User: My target is a MarR family DNA-binding transcriptional regulator from the Pseudomonas syringae group.

Target sequence: MLDLKNTADQQRAMEAFFFGYQAFTAKADEMLDKRGFSRVHQRIVFFIARYPGLSVKELLTALGVSKQALNAPLRQLIAMDLVRSTTGQTDKRKRLLELTEEGMKFEHSLRREQVKLLQRVFADAGQAAVDGWMAVNEALGLTLQSSARPTGSDVD

Starting minibinder: DEEEEEELLELAERIMEMAKVYFKVFGGGEDLSEELEEFYEKLQDKVEERIEKRNKGMSLLEMKKEIEDEFMGFVNKLEDRADER

Predicted complex (target, then binder):
């Protein structure tokens, strides 16, 4: 049983999280590197695929980055014809984002590799471990103030 | 109100356009339009329920999430079949 008052258990937990994430991203990182991309490019295409009609402003919120940090990777994705920008019909000042056909293929290929790894690891670890993994990661995500979601305000 | 409904309609139109492209990329051919039409009908039914206020317990935000989730379910089915080929 992990006891975070114990220094060895602190290090073990941090190593498990660090190396687990490193393994999770390794194949996708390889695929990104071939195009001169980084993880931010993957996150961009992931959110555009996940949230149809996503605006640039909403993307900034989801990524939790500055406009300066977003601009170059987004321009690169558009220049490589993986992402397309359009104008909102209801609010013509909005810049909306969508994946091109090649962007859809690219995003799918990255996600498929990560899902394949998770499927193998989950099968080996068992359902109780998967449930715990989901619970822990969802709890960690909540510490980011849910502001990472590119949706409107909470229901309140 | 009218602005919220217009925003929902715009989202639905974009989802339908993207669904058509996903179908082109992952659907395997031009003759499988019946599945795309079924998705369109399901999506349109959900939007009409909100606009006609037959689903009064659902906020605009909740409806947007629901049609986004419906879209992702459709896309996932297409992707799974393409991966099997």
């Amino acid at each position: 049983m992990l006891d975070l008052k114990n220094t060895a258990d602190q290090q073990r937990a941090m190593e498990a999280f660090f190396f687990g994430y490193q393994a999770f991203t390794a194949k996708a990182d390889e695929m990104l590197d071939k195009r001169g991309f980084s993880r931010v490019h993957q996150r961009i295409v992931f959110f555009i695929a996940r949230y149809p009609g996503l605006s640039v402003k909403e993307l900034l919120t989801a990524l939790g980055v500055s406009k300066q940090a977003l601009n170059a990777p987004l321009r690169q994705l558009i220049a490589m014809d993986l992402v397309r920008s359009t104008t909102g019909q209801t609010d013509k000042r909005k810049r909306l984002l969508e994946l091109t056909e090649e962007g859809m293929k690219f995003e799918h290929s990255l996600r498929r590799e990560q899902v394949k790894l998770l499927q193998r690891v989950f099968a080996d670890a068992g359902q109780a471990a998967v449930d715990g993994w989901m619970a822990v990661n969802e709890a960690l995500g909540l510490t980011l103030q849910s502001s990472a979601r590119p949706t409107g305000s909470d229901v309140d | 109100d009218e602005e919220e409904e217009e925003e929902l309609l715009e989202l639905a139109e974009r989802i339908m356009e993207m669904a058509k492209v996903y179908f082109k990329v992952f659907g395997g051919g031009e003759d499988l339009s019946e599945e795309l039409e079924e998705f369109y009908e399901k999506l349109q039914d959900k939007v009409e329920e909100r606009i006609e206020k037959r689903n009064k317990g659902m906020s605009l935000l909740e409806m947007k999430k629901e049609i986004e989730d419906e879209f992702m379910g459709f896309v996932n089915k297409l992707e799974d079949r393409a991966d099997e080929r």

How does this design sit?

Model: It binds through two helices in the model. On binder helix 1, E10 and R14 hydrogen-bond to the target's T90 and T86, while V21, Y22, K24, V25 and F26 lie along the target helix bearing E101, M104 and H108. On helix 3, F71 rests against the target's P52, and E79 and D83 pair with its R111 and R112. All structures and binding outcomes here are computed, not measured.

User: What is the expected affinity change for the E62D, D83P variant?

Model: A large decrease, with no reliable binding pose. E62 has no steady contact, but D83 holds the target's H108 by a hydrogen bond and R112 by a salt bridge. Proline offers neither and disrupts helices, making it the likelier cause.

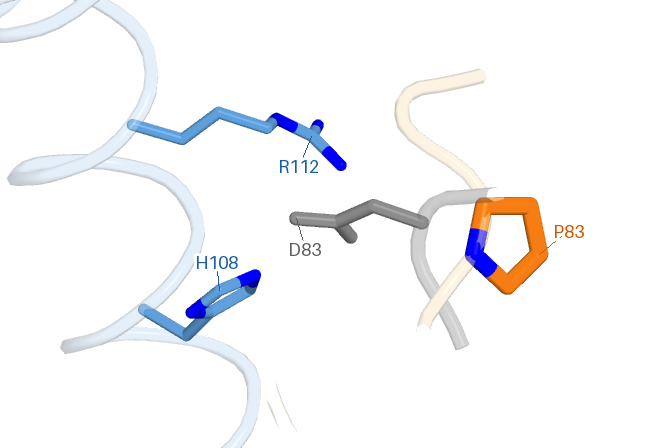
D83P beside the target's H108 and R112, with the old side chain gray, the new one orange and target residues blue. Dashes in these pictures mark polar contacts in a single prediction; the description keeps to bonds found in a majority of the models.

User: Does V21L with M72Q reduce predicted binding?

Model: No, it increases it, and this becomes the parent sequence. L21 keeps valine's contact with the target's M104 but leaves E101. Q72 trades methionine's packing on the target's R50 for hydrogen bonds to the backbone of A49 and R50. Either change could be responsible.

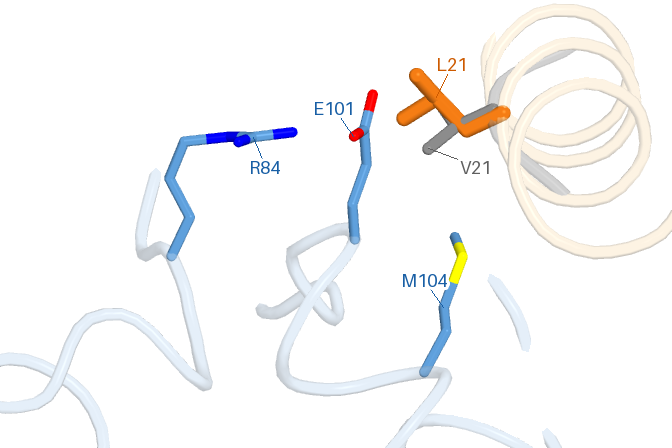
V21L with the target's R84, E101 and M104.

User: Does E10G with R14L hurt binding in the model?

Model: Yes, badly, and no dependable complex forms. E10 hydrogen-bonds to the target's Q89–T90 loop, and R14 to its T86 while leaning on L96. Neither replacement has a polar side chain, so both anchors are probably lost.

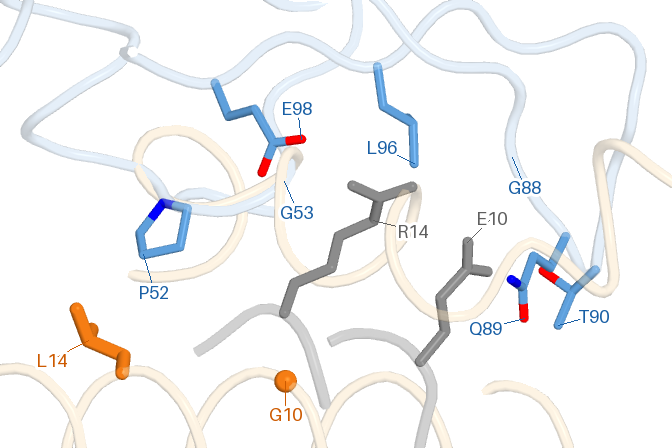
E10G and R14L, overlaid on the parent's pose, near the target's Q89, T90 and L96.

User: Is E6W predicted to improve on the parent sequence?

Model: No, it is a large setback. Glutamate and tryptophan both only graze the target's T90, and the contacts don't explain the drop.

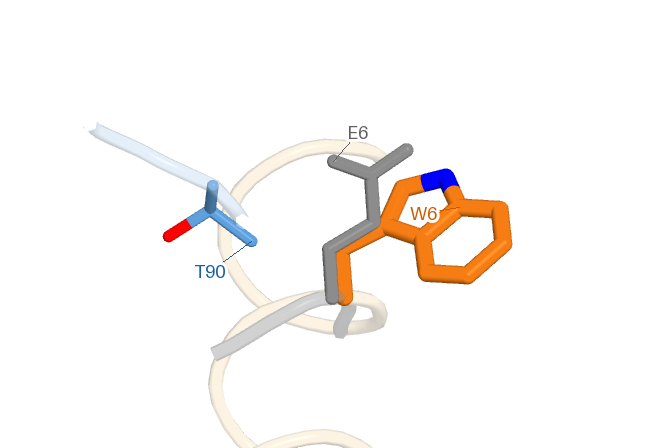
E6W beside the target's T90.

User: What affinity change is expected for K64R?

Model: None to speak of, so the parent stays. K64 has no lasting target contact, and arginine keeps the charge while merely brushing the target's E58.

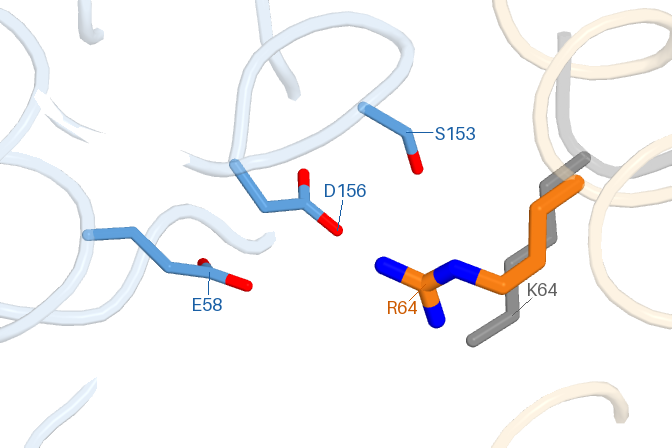
K64R with the target's E58, S153 and D156.

User: Does K24R with E79K reduce predicted binding?

Model: Yes, sharply, leaving no trustworthy pose. K24 forms a salt bridge with the target's E101, which arginine could in principle keep. E79 pairs with the target's R111, so a lysine facing that positive charge is the stronger suspect.

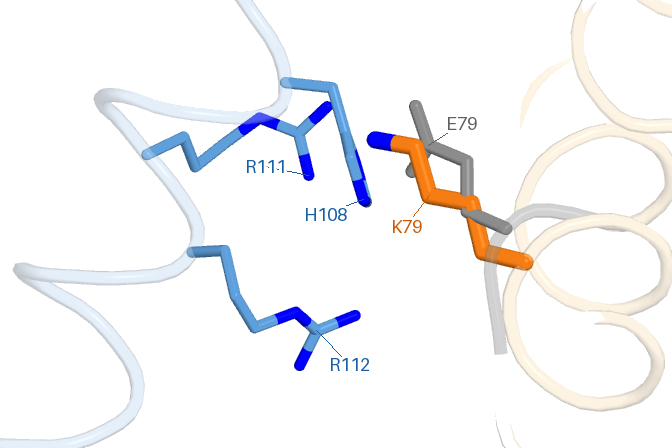
E79K, overlaid on the parent's pose, with the target's H108, R111 and R112.

User: Does F71A hurt modelled binding?

Model: Yes, severely, and the binder finds no convincing placement. The F71 ring lies against the target's P52, a favorable kind of nonpolar pairing. Alanine presumably leaves a gap there.

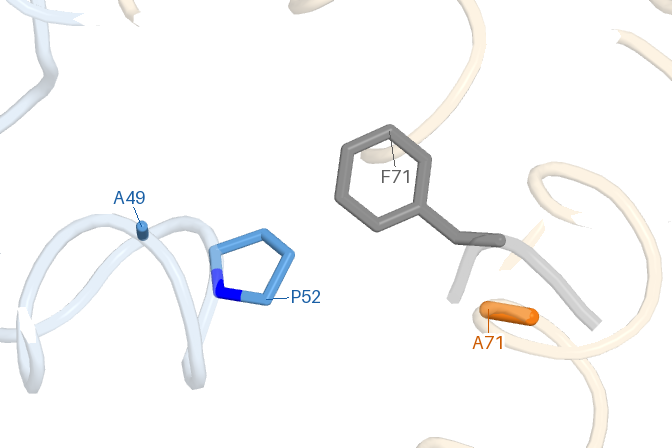
F71A, overlaid on the parent's pose, with the target's A49 and P52.

User: Is E68Y a predicted improvement on the parent sequence?

Model: Yes, and it is carried forward. Glutamate hardly reaches the target's Y51 and P52, whereas tyrosine packs against both and hydrogen-bonds to the P52 backbone. That apparently outweighs losing the binder's Q72 hydrogen bonds and its L11 contact with P52.

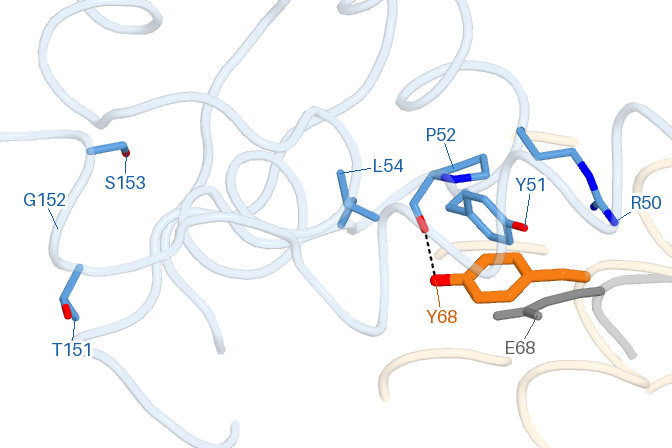
E68Y among the target's R50, Y51, P52 and L54.

User: What is the expected affinity change for Y22E with K24Y?

Model: A large decrease, without a credible pose. Y22 covers the target's M104, and K24 pairs with its E101. The variant puts a charge beside a nonpolar residue and removes a salt bridge, and either could be costly.

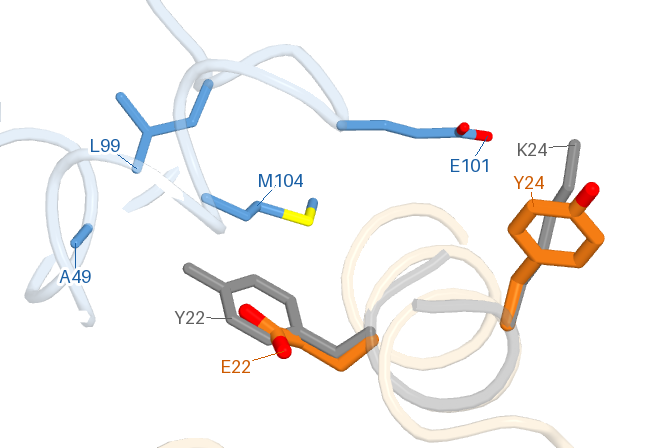
Y22E and K24Y, overlaid on the parent's pose, with the target's E101 and M104.

User: Does K24E reduce predicted binding?

Model: Yes, it reduces it. The salt bridge to the target's E101 gives way to two neighboring negative charges, which suggests that this position benefits from a positive one.

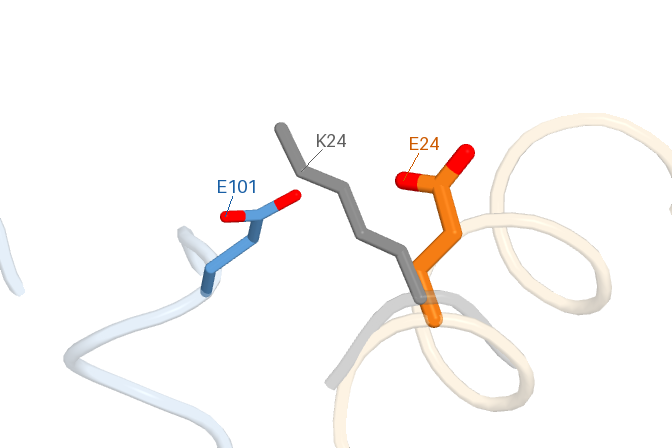
K24E beside the target's E101.

User: Does E79Y with D83Q hurt binding in the model?

Model: Yes, greatly. Y79 rests on the target's H108 and R111 but cannot make glutamate's salt bridge to R111. Q83 scarcely meets the target's R112, losing that salt bridge and the hydrogen bond to H108. This basic patch seems to prefer acids.

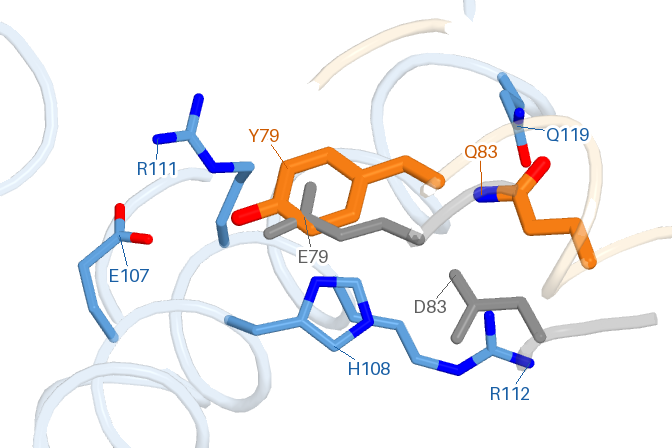
E79Y and D83Q with the target's E107, H108, R111 and R112.

User: Is F71I predicted to improve on the parent sequence?

Model: No, it is far worse, with no well-defined pose. Isoleucine is nonpolar but branched, and like alanine it probably cannot replace the flat ring against the target's P52.

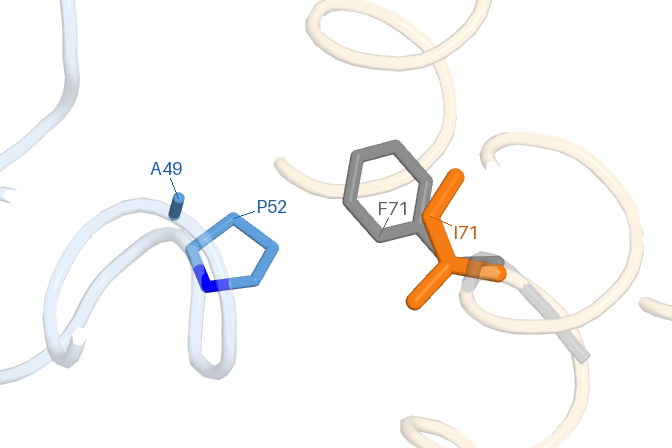
F71I, overlaid on the parent's pose, with the target's A49 and P52.

User: What affinity change is expected for D83A?

Model: A decrease. Alanine loses aspartate's hold on the target's H108 and R112. Since alanine suits helices well, the missing carboxylate is the likely reason.

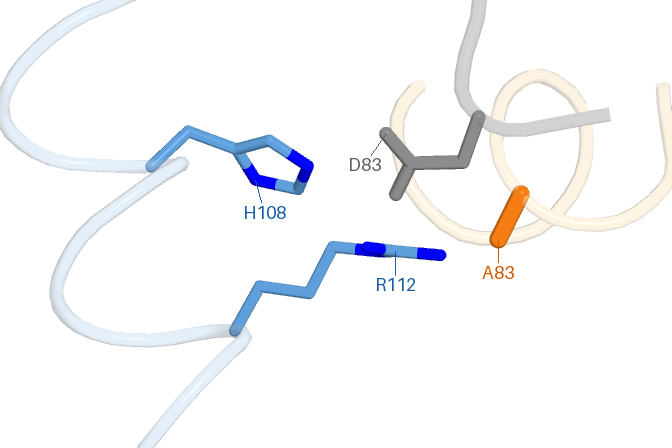
D83A with the target's H108 and R112.

User: Does Y68F with Q72R reduce predicted binding?

Model: Yes, it does. F68 still packs against the target's Y51 and P52 but lacks tyrosine's hydrogen bond. Where Q72 makes only faint contact, R72 bonds to the target's A49 backbone but brings positive charge near its R111. Either drawback could account for the loss.

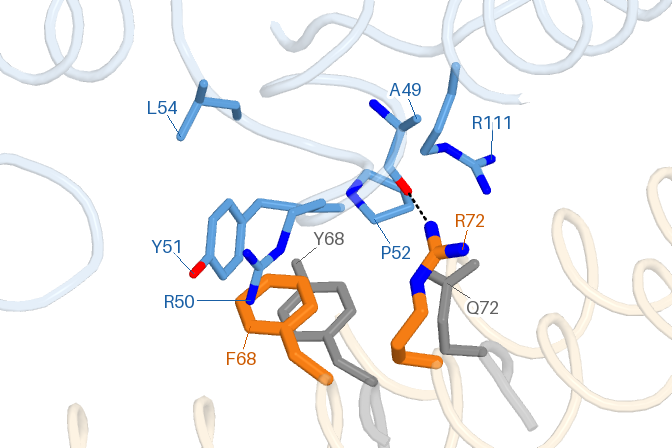
Y68F and Q72R with the target's A49, Y51, P52 and R111.

User: Does M18Q with F26D hurt modelled binding?

Model: Yes, it hurts. Q18 keeps methionine's contacts with the target's P52 and E98, loses M104 and adds a hydrogen bond to the L99 backbone. F26 covers the target's M104 and H108, whereas D26 only skims H108. Lost nonpolar packing may be the cost.

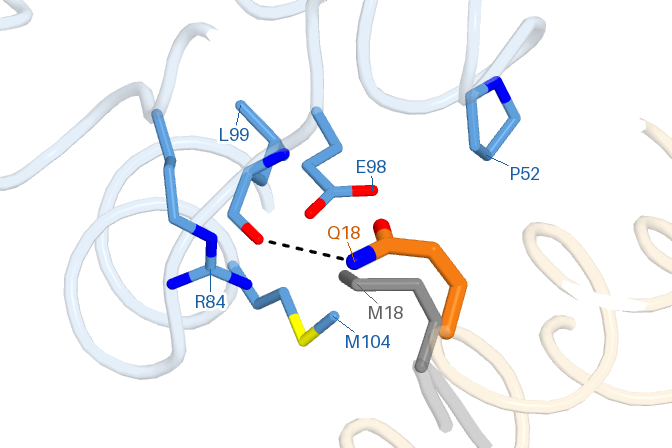
M18Q with the target's P52, E98, L99 and M104.

User: Is D69E a predicted improvement on the parent sequence?

Model: No, they are roughly equal, and the parent is kept. Neither acid holds a steady target contact in this comparison, so the extra length appears to matter little.

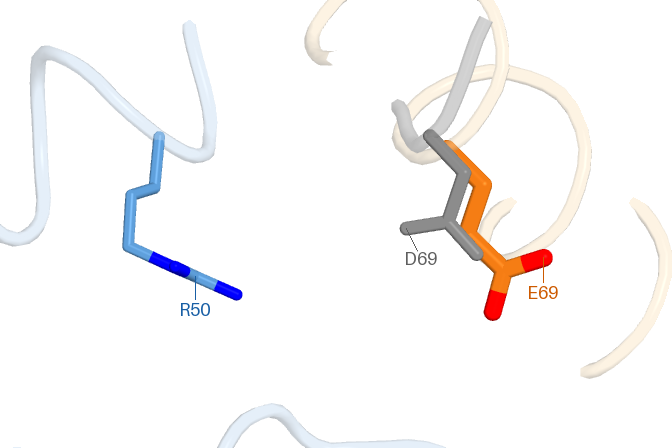
D69E near the target's R50.

User: What is the expected affinity change for M18Q with M63V?

Model: An increase, and both changes are kept. Q18 again gives up the target's M104 and gains a hydrogen bond to its L99 backbone, while neither M63 nor V63 steadily touches the target. The new bond plausibly helps, though neither change is tested alone. The result also points to F26D as the liability in the earlier pairing.

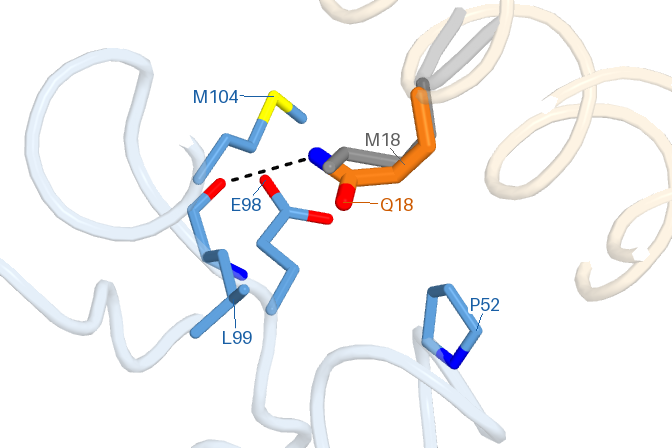
M18Q beside the target's P52, E98, L99 and M104.

User: Which design is best overall, and what does this target want?

Model: The best carries M18Q, V21L, M63V, E68Y and M72Q. It is predicted to bind far better than the starting design, with a confidently modelled interface.

Final sequence: DEEEEEELLELAERIMEQAKLYFKVFGGGEDLSEELEEFYEKLQDKVEERIEKRNKGMSLLEVKKEIYDEFQGFVNKLEDRADER

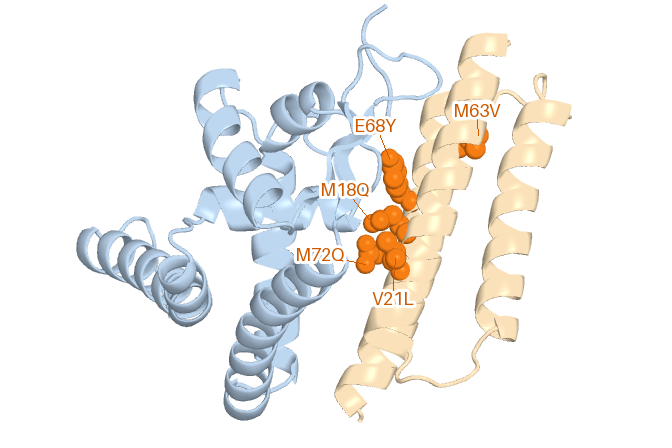
The final complex, with the target pale blue, the binder pale orange and side chains that differ from the start as orange spheres.

Model: The predictions favor aromatic rings around the target's P52, with phenylalanine at binder position 71 and tyrosine at 68, where it also bonds to the backbone. They favor a positive side chain at 24, facing the target's E101, and acids at 79 and 83, facing its R111 and R112.

On evidence from paired changes only, they also favor nonpolar packing from the binder's L21, Y22 and F26 over the target's M104, hydrogen bonding from E10, R14 and Q18 to the target's stretch between T86 and L99, and glutamine at binder position 72.

The predictions argue against replacing the ring at 71 with a small or branched side chain, putting charges against M104, stripping the polar anchors at 10 and 14, or breaking the salt bridges at 24, 79 and 83. Conservative swaps at 64 and 69 make little computed difference, but tryptophan at 6 is strongly disfavored even though it sits at the edge of the interface.